A small patch of nonpolar surface, bordered by charged side chains and exposed backbone, sets a binder two tasks: to cover the patch, and to find partners for the polar groups it pulls out of water. Here such a site lay on a bacterial bleomycin resistance protein, and the binder was a nanobody.

Target sequence: MSESILSTAIPQLPSGDIRITAAFFADGLGFEIAAVYAEQRFLIVRRGGAEVHFWQTDTAEDARHYGAASSCYIRVRGIDLLHAEFLRRGVQCRQAPLTQPWGMREMQVDDPYGNAIRFGEDPG

Starting nanobody: EVQLVESGGGQVETGGSLRLSCQASGSTELIFAMAWFRQRPGKEREFVATINLIMDTPTYGSSVKGRFTISRDNAKSTVYLQMNSLKPEDTAVYYCYARKNSVESWGQGTQVTVSS

Predicted structure:
Amino acid sequence: MSESILSTAIPQLPSGDIRITAAFFADGLGFEIAAVYAEQRFLIVRRGGAEVHFWQTDTAEDARHYGAASSCYIRVRGIDLLHAEFLRRGVQCRQAPLTQPWGMREMQVDDPYGNAIRFGEDPG
Amino acid sequence: EVQLVESGGGQVETGGSLRLSCQASGSTELIFAMAWFRQRPGKEREFVATINLIMDTPTYGSSVKGRFTISRDNAKSTVYLQMNSLKPEDTAVYYCYARKNSVESWGQGTQVTVSS
């Protein structure tokens, strides 16, 4: 190989307890638990092409502090169907899907530690 | 596995109140949600209220919003349904429900009868 090739960037977000985060993403958002590294206190979740990593803070209060300023953005097709699924699973969105001034149809879910999990669809 | 036991059902007059309880036992750590469903005579089971135990947020069916309140007692793994301003249409078997690790659990049901 004669050159470096970058690939998809992956969000790494704080969690106060990766077991709680795993339950929220799996049961609430329909992600699969791809890996749990208990010694490193690290979690990987996946759904389709989306992958998110979580690192566990020393206290839940620290995770909420860091999470309040943390976010990721996940591109989706079928955002209205995803919103209906989240409601059925018992997850409330901060905002239902809405077309923003910049043209993307978006919604946001806050995880247990305040991380803003944003979903966006290019209406096309 | 999660086991659910309902209690608190009974007979009450229109306008009255009842409080249902559902106690979870077994592997109760990290239950995602607990909820109440009901089955009215001749009808399919329908959603009444849920509380997300991870986010600590309640959600209500339109026919009970403003009259029923779901709450929990973390120390006892118990969820409550406070039913106020009861109507004859609320007569049903009320079932407790829990979801954990994509597995659904149901209680045996408790009868609520609202007389005119």

All structures and binding outcomes below were predicted by computer, not measured. Numbering runs sequentially along each chain, not by an antibody scheme, and residues belong to the nanobody unless marked as the target's. Each mutant was compared with the parent sequence, the best design up to that point.

At the start, in CDR1, Glu29 formed a salt bridge with target Arg19, while Leu30 and Phe32 lay against a target helix. In CDR2, Ile54 and Met55 covered target Phe24 and Pro112. In CDR3, the backbone of Asn101 and Ser102 hydrogen-bonded to target Asp27, and Arg99 sat near the like charge of target Arg89.

## Mutant 1

With Phe32 to Leu, Ile54 to Met and Lys100 to Leu, the nanobody was predicted to bind worse. Phe32 had rested on target Phe24, Asp27 and Gly28, whereas Lys100 had only grazed that aspartate. The mutant could not be placed reliably. Losing a broad ring at 32 or a branched chain at 54 may have spoiled the fit, although both positions stayed nonpolar.

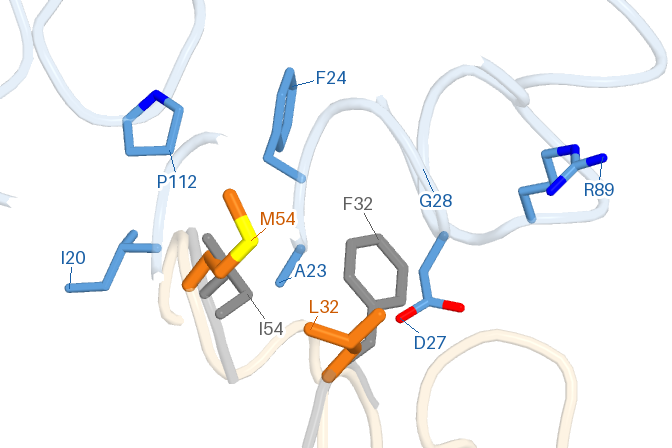
Phe32 to Leu and Ile54 to Met on the parent's pose, with old side chains gray, new ones orange, and target residues, including Phe24 and Pro112, blue. Each close-up shows one of several predicted models, with close polar atoms joined by dashes; the text counts only contacts that most of the models share.

## Mutant 2

Ser102 to Asn left predicted affinity essentially unchanged. The hydrogen bond to target Asp27 survived, as suits a bond made by the backbone. Arg99 gained a hydrogen bond to the backbone of target Arg89, with no evident benefit, and the starting design remained the parent.

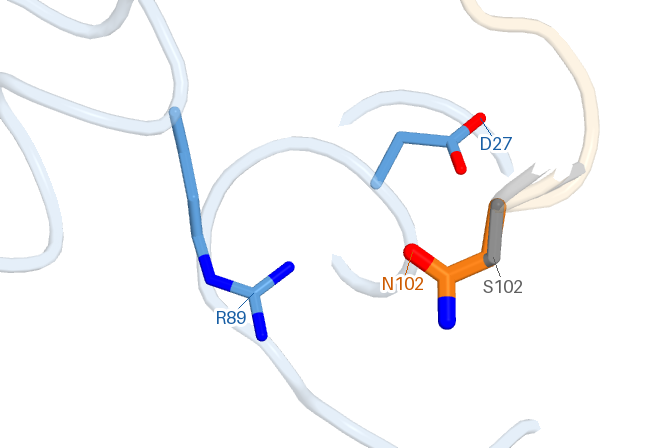
Ser102 to Asn, beside target Asp27 and Arg89.

## Mutant 3

Combining Glu29 to Asp, Ala33 to Ile and Ser102 to Asn made predicted affinity rise sharply. Asp29 kept the salt bridge, Asn102 kept the backbone bond, and Ile33 brushed target Arg89 and Gly90, where alanine had made no lasting contact. Phe32 now also reached target Val91. Arg99 traded its charge conflict with target Arg89 for packing and a bond to that residue's backbone.

This rearrangement may explain the gain. No single change can take the credit, though Asn102 alone had been insufficient. All three were carried forward.

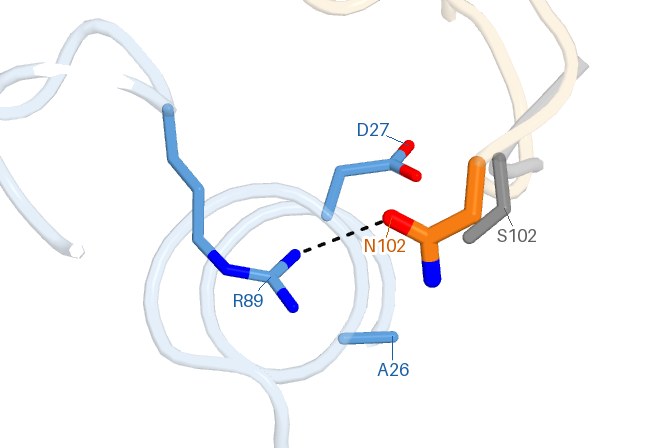
Ser102 to Asn, with target Ala26, Asp27 and Arg89.

## Mutant 4

Ile33 to Val was computed to be favorable and entered the parent sequence. Both side chains only skimmed target Arg89 and Gly90, so the contacts did not explain the gain. Valine keeps the branching with one carbon fewer and perhaps fitted more easily.

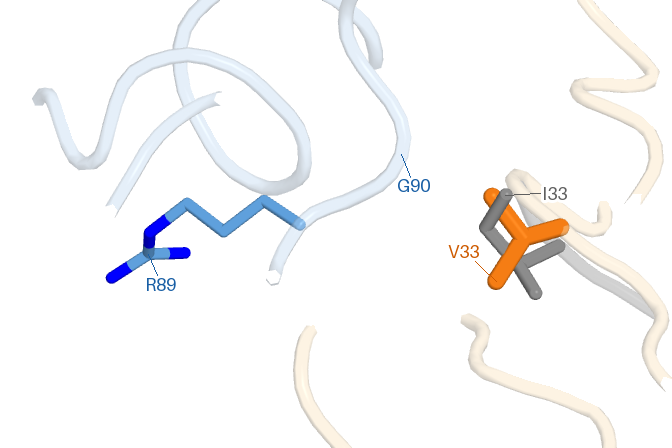
Ile33 to Val, near target Arg89 and Gly90.

## Mutant 5

The mutant carrying Phe32 to Tyr, Met55 to Lys and Lys100 to Asn underperformed severely in silico, with no dependable binding geometry. Phe32 had nestled among target Ala23, Phe24, Asp27, Gly28 and Val91, and Met55 against target Phe24, Asp111 and Pro112. Burying a hydroxyl or a charge there could be costly, but the changes were not separated.

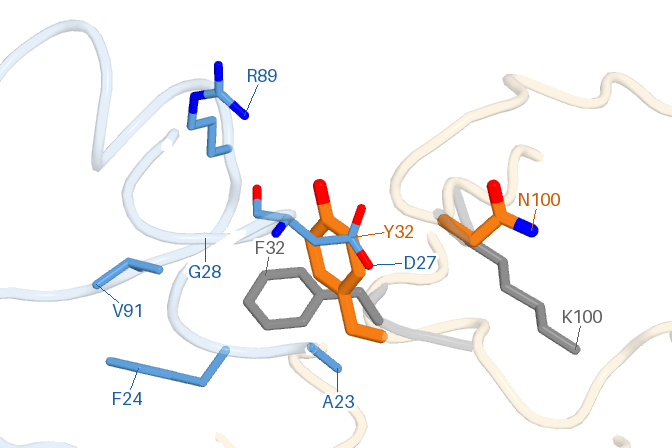
Phe32 to Tyr and Lys100 to Asn on the parent's pose, with target Phe24, Asp27 and Val91.

## Mutant 6

For Ile54 to Asp, the predicted effect was strongly negative. Isoleucine had leaned on target Pro112, and no credible complex emerged with aspartate. A proline ring offers a carboxylate nothing in exchange for lost water, so the position probably needed a nonpolar side chain.

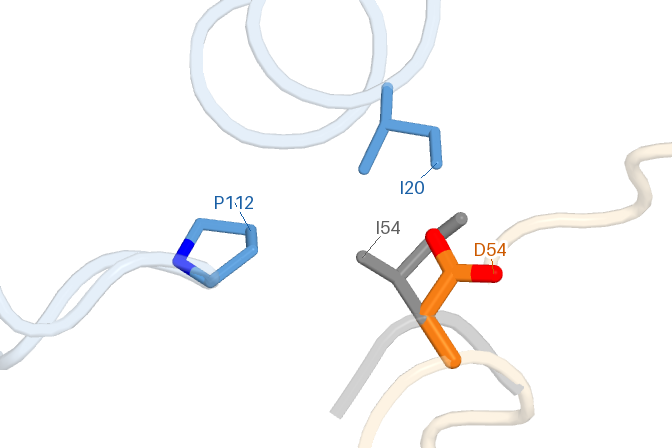
Ile54 to Asp, with target Ile20 and Pro112.

## Mutant 7

Arg99 to Asn with Asn102 to Arg was predicted to bind far worse. Arg99 had bonded to the backbone of target Asp27 and Arg89; the shorter Asn99 scarcely reached the aspartate. Arg102 gained a salt bridge to target Glu32 and bonds to the target backbone, but replaced a hydrogen bond to target Arg89 with a meeting of like charges. Either position could have caused the loss.

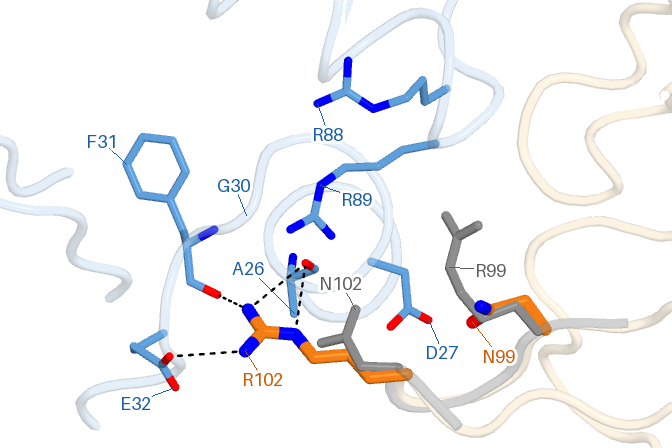
Arg99 to Asn and Asn102 to Arg, with target Asp27, Glu32 and Arg89.

## Mutant 8

After Phe32 to Arg, Val33 to Ser and Lys100 to His, predicted affinity fell steeply, and the nanobody's placement became uncertain. Val33 and Lys100 had made only glancing contacts. Putting a charge into the largely nonpolar seat of Phe32 was therefore the likeliest cause, though an unproven one.

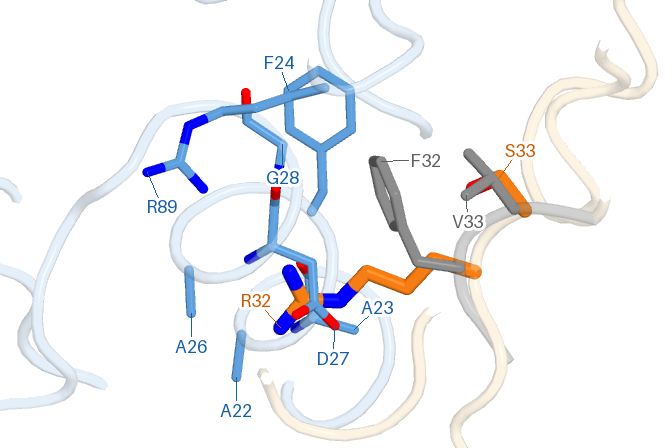
Phe32 to Arg and Val33 to Ser on the parent's pose, with target Phe24, Asp27 and Arg89.

## Mutant 9

Thr28 to Ile together with Pro58 to Ile outperformed the parent in silico, and both were kept. Position 28 made no persistent contact before or after. Pro58 had none in the parent, and Ile58 just grazed target Gln92. Elsewhere, Thr57 settled against that glutamine and Asn102 bonded to the backbone of target Ala26, suggesting an indirect effect through loop shape.

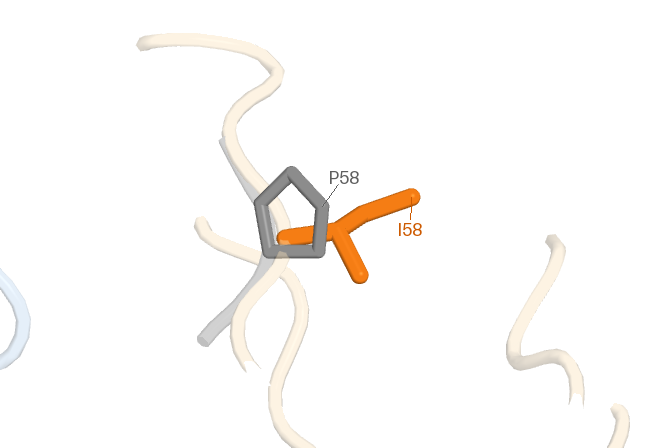
Pro58 to Ile, with no target residue near enough to be drawn.

## Mutant 10

Leu30 to Asp, Ile58 to Ala and Lys100 to Val were together computed to be highly unfavorable, and gave no trustworthy complex. Of the three old residues, only Leu30 had substantial contacts, with target Arg19 and Ile20. Aspartate might seem a good partner for that arginine, but it probably could not replace leucine's nonpolar packing.

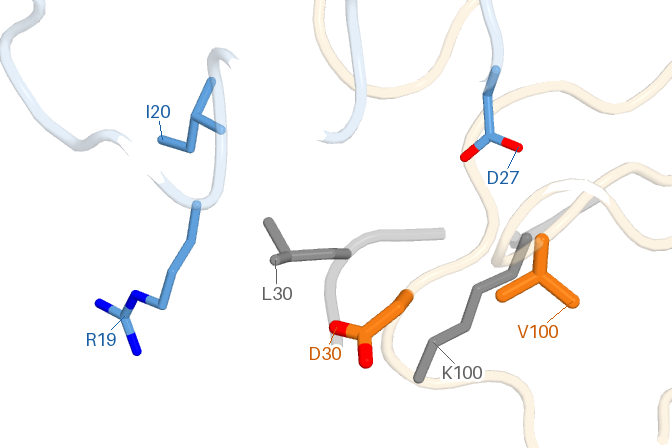
Leu30 to Asp and Lys100 to Val, with target Arg19, Ile20 and Asp27.

## Mutant 11

Pairing Leu30 to Asn with Met55 to Lys had a large negative predicted effect, leaving the binding mode unresolved. Two nonpolar contact residues became polar at once, so their shares were unknown. Any attraction between Lys55 and target Asp111 apparently failed to compensate.

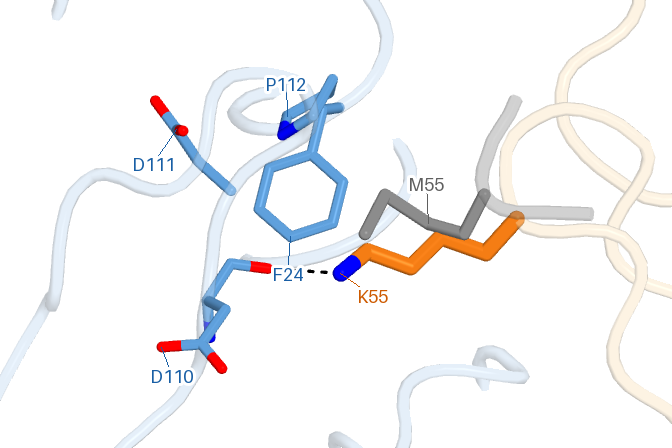
Met55 to Lys, with target Phe24, Asp110, Asp111 and Pro112.

## Mutant 12

Ile54 to Ser was predicted to bind much worse, and no reliable pose was found. Serine is neutral, so charge alone could not account for this position's sensitivity. Like aspartate, it removed the hydrocarbon that had covered target Pro112, a plausible common cause.

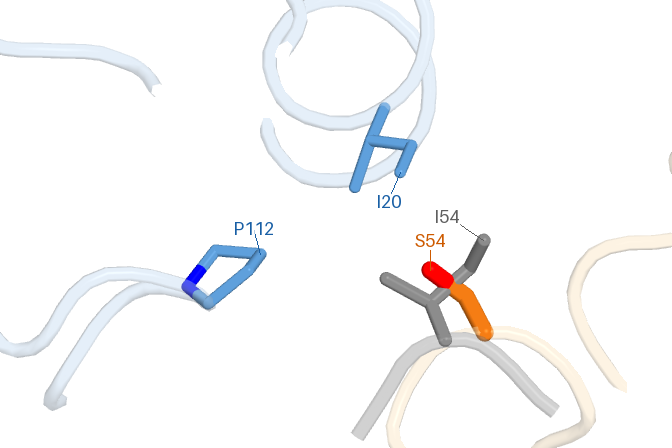
Ile54 to Ser, with target Ile20 and Pro112.

## Mutant 13

With Ile28 to Thr, Val33 to Ile and Asn102 to Lys, the design underperformed in silico. The two reversions left their contacts as they were. Lys102 kept the backbone bond to target Asp27 and lay against target Ala26, but lost asparagine's hydrogen bonds to target Ala26 and Arg89, which may have contributed.

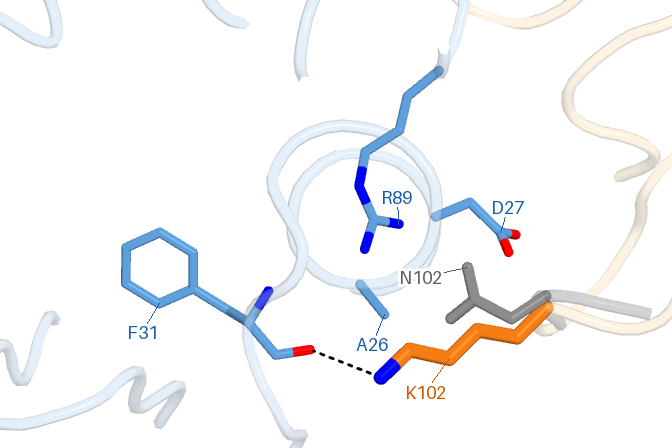
Asn102 to Lys, with target Ala26, Asp27, Phe31 and Arg89.

## Mutant 14

Asn102 to Arg, on its own, made predicted affinity fall sharply. Arginine reached the backbone of target Phe31 and formed a salt bridge with target Glu32, while giving up the bonds to target Ala26 and Arg89. A new salt bridge need not be a net gain: a short, neutral amide seemed better suited to life beside a target arginine.

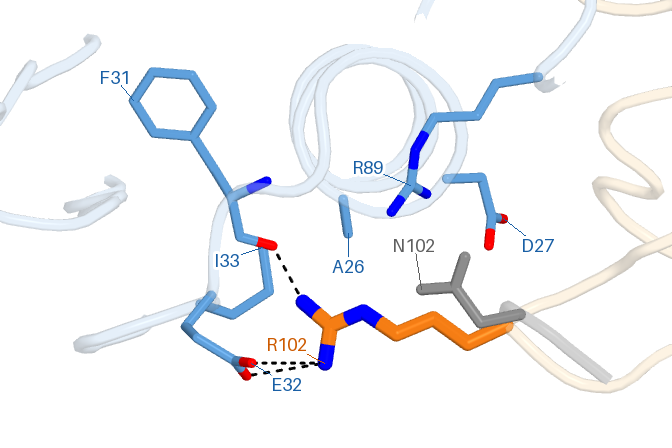
Asn102 to Arg, with target Ala26, Phe31, Glu32 and Arg89.

## Mutant 15

Thr57 to Ile was computed to be very unfavorable. Both residues rested against target Gln92, so the contacts left the loss unexplained. Threonine's smaller size or its hydroxyl may have suited this polar edge of the site.

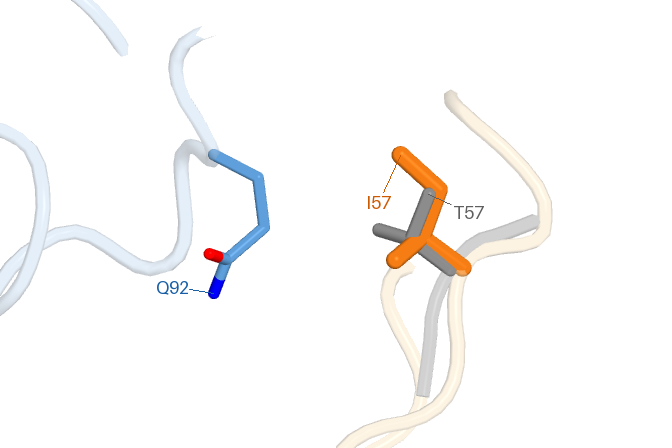
Thr57 to Ile, beside target Gln92.

## Mutant 16

For Val33 to Ile plus Asn102 to Lys, the predicted effect was negative. Ile33 now pressed on target Gly90, and Lys102 reached target Glu32 and the backbone of target Phe31, again sacrificing the hydrogen bonds to target Ala26 and Arg89. Since Ile28 was retained, this pair was enough for a loss without the third change of mutant 13.

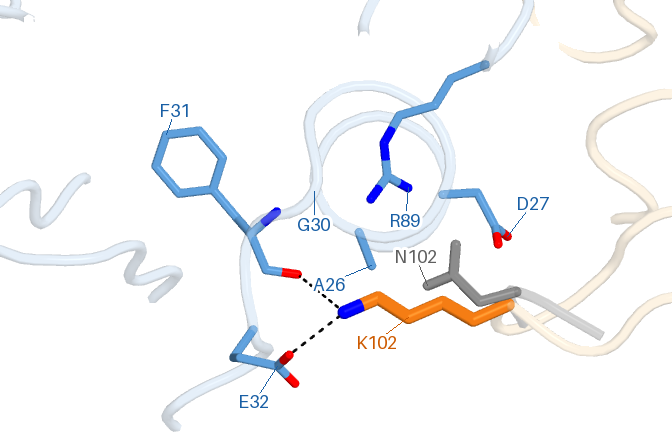
Asn102 to Lys, with target Ala26, Phe31, Glu32 and Arg89.

## Mutant 17

Val33 to Arg with Arg99 to Leu was predicted to bind worse. Arg33 bonded to the backbone of target Arg88 and lay along target Arg89 and Gly90. Leu99 touched target Asp27 but could not supply arginine's hydrogen bonds. Phe32 also lost contact with target Ala23, and Asn102 its bond to target Ala26. These losses presumably outweighed the additions.

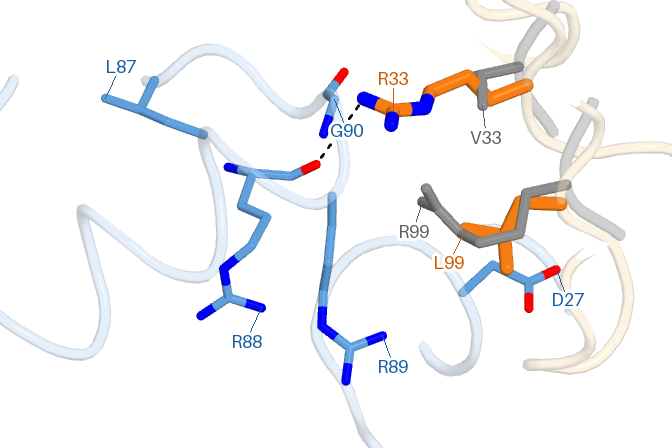
Val33 to Arg and Arg99 to Leu, with target Asp27, Arg88, Arg89 and Gly90.

## Mutant 18

Ile54 to Lys underperformed by a wide margin in silico and yielded no convincing complex. Lysine has a long hydrocarbon stem, but it is flexible and ends in a charge, which probably made it a poor substitute against target Pro112.

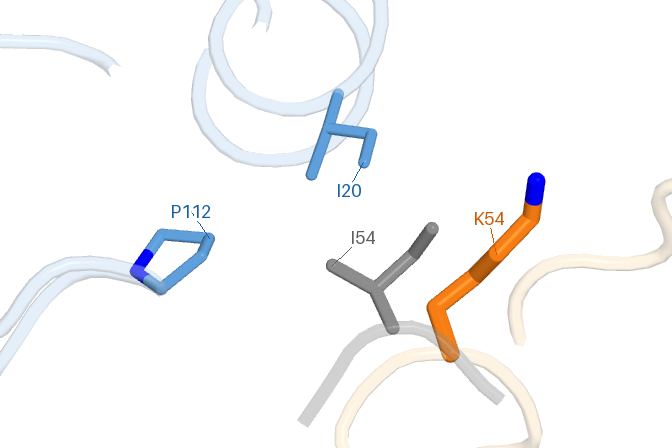
Ile54 to Lys, with target Ile20 and Pro112.

## Mutant 19

With Asn101 to Gln and Asn102 to Ser, predicted affinity fell. Both backbone bonds to target Asp27 persisted, but Ser102 lacked the bonds to target Ala26 and Arg89, and Leu30 slipped off target Ile20. Serine and asparagine had been about equal in mutant 2, so either Asn102 mattered more in this parent or Gln101 carried a cost.

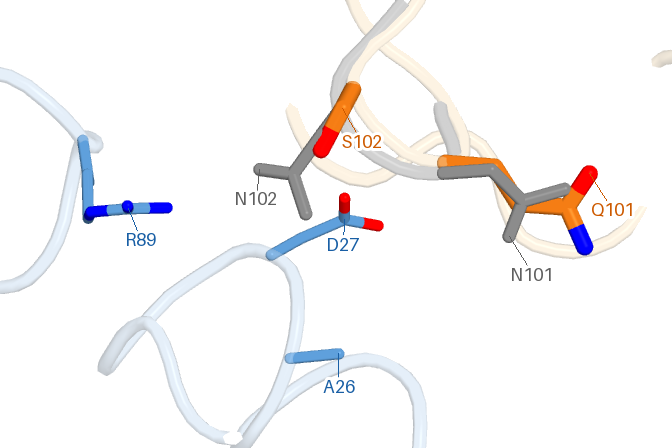
Asn101 to Gln and Asn102 to Ser, with target Ala26, Asp27 and Arg89.

## What the predictions favored

The best design was mutant 9, which differed from the start by Glu29 to Asp, Ala33 to Val, Ser102 to Asn, Thr28 to Ile and Pro58 to Ile. It was predicted to bind far better than the starting nanobody, with moderate confidence in the modelled interface.

Final nanobody: EVQLVESGGGQVETGGSLRLSCQASGSIDLIFVMAWFRQRPGKEREFVATINLIMDTITYGSSVKGRFTISRDNAKSTVYLQMNSLKPEDTAVYYCYARKNNVESWGQGTQVTVSS

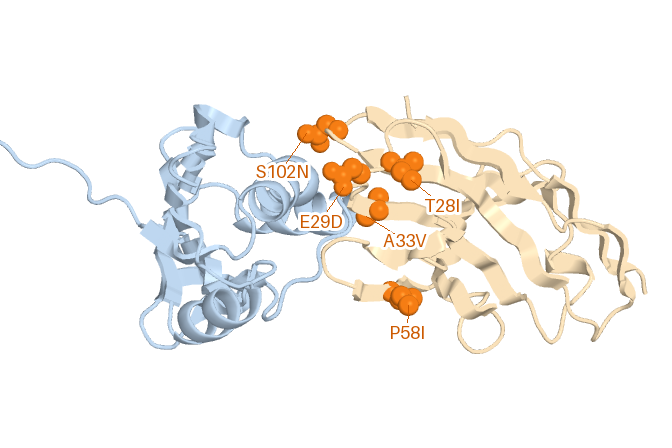
The final complex, with the target pale blue, the nanobody pale orange and side chains that differ from the start as orange spheres.

The predictions favored a nonpolar core: Leu30 on target Arg19 and Ile20, Phe32 on target Phe24 and Val91, and Ile54 and Met55 around target Pro112. The evidence was cleanest for Ile54, where acidic, neutral polar and basic replacements each caused a large predicted loss. The other three were changed only in combinations.

Around that core, they favored well-placed polar groups: Asp29 paired with target Arg19, Arg99 reaching the backbone of target Asp27 and Arg89, and a neutral Asn102 linking target Ala26, Asp27 and Arg89. Valine was preferred to isoleucine at 33, and threonine to isoleucine at 57. Asn52 and Thr59 hydrogen-bonded to target Gly90 and Gln92, respectively, but were never varied.

The predictions argued against polar or charged residues in the core and against a long cation at 102, even one that gained a salt bridge. Every predicted improvement came from changes at the margins that left the four core side chains intact.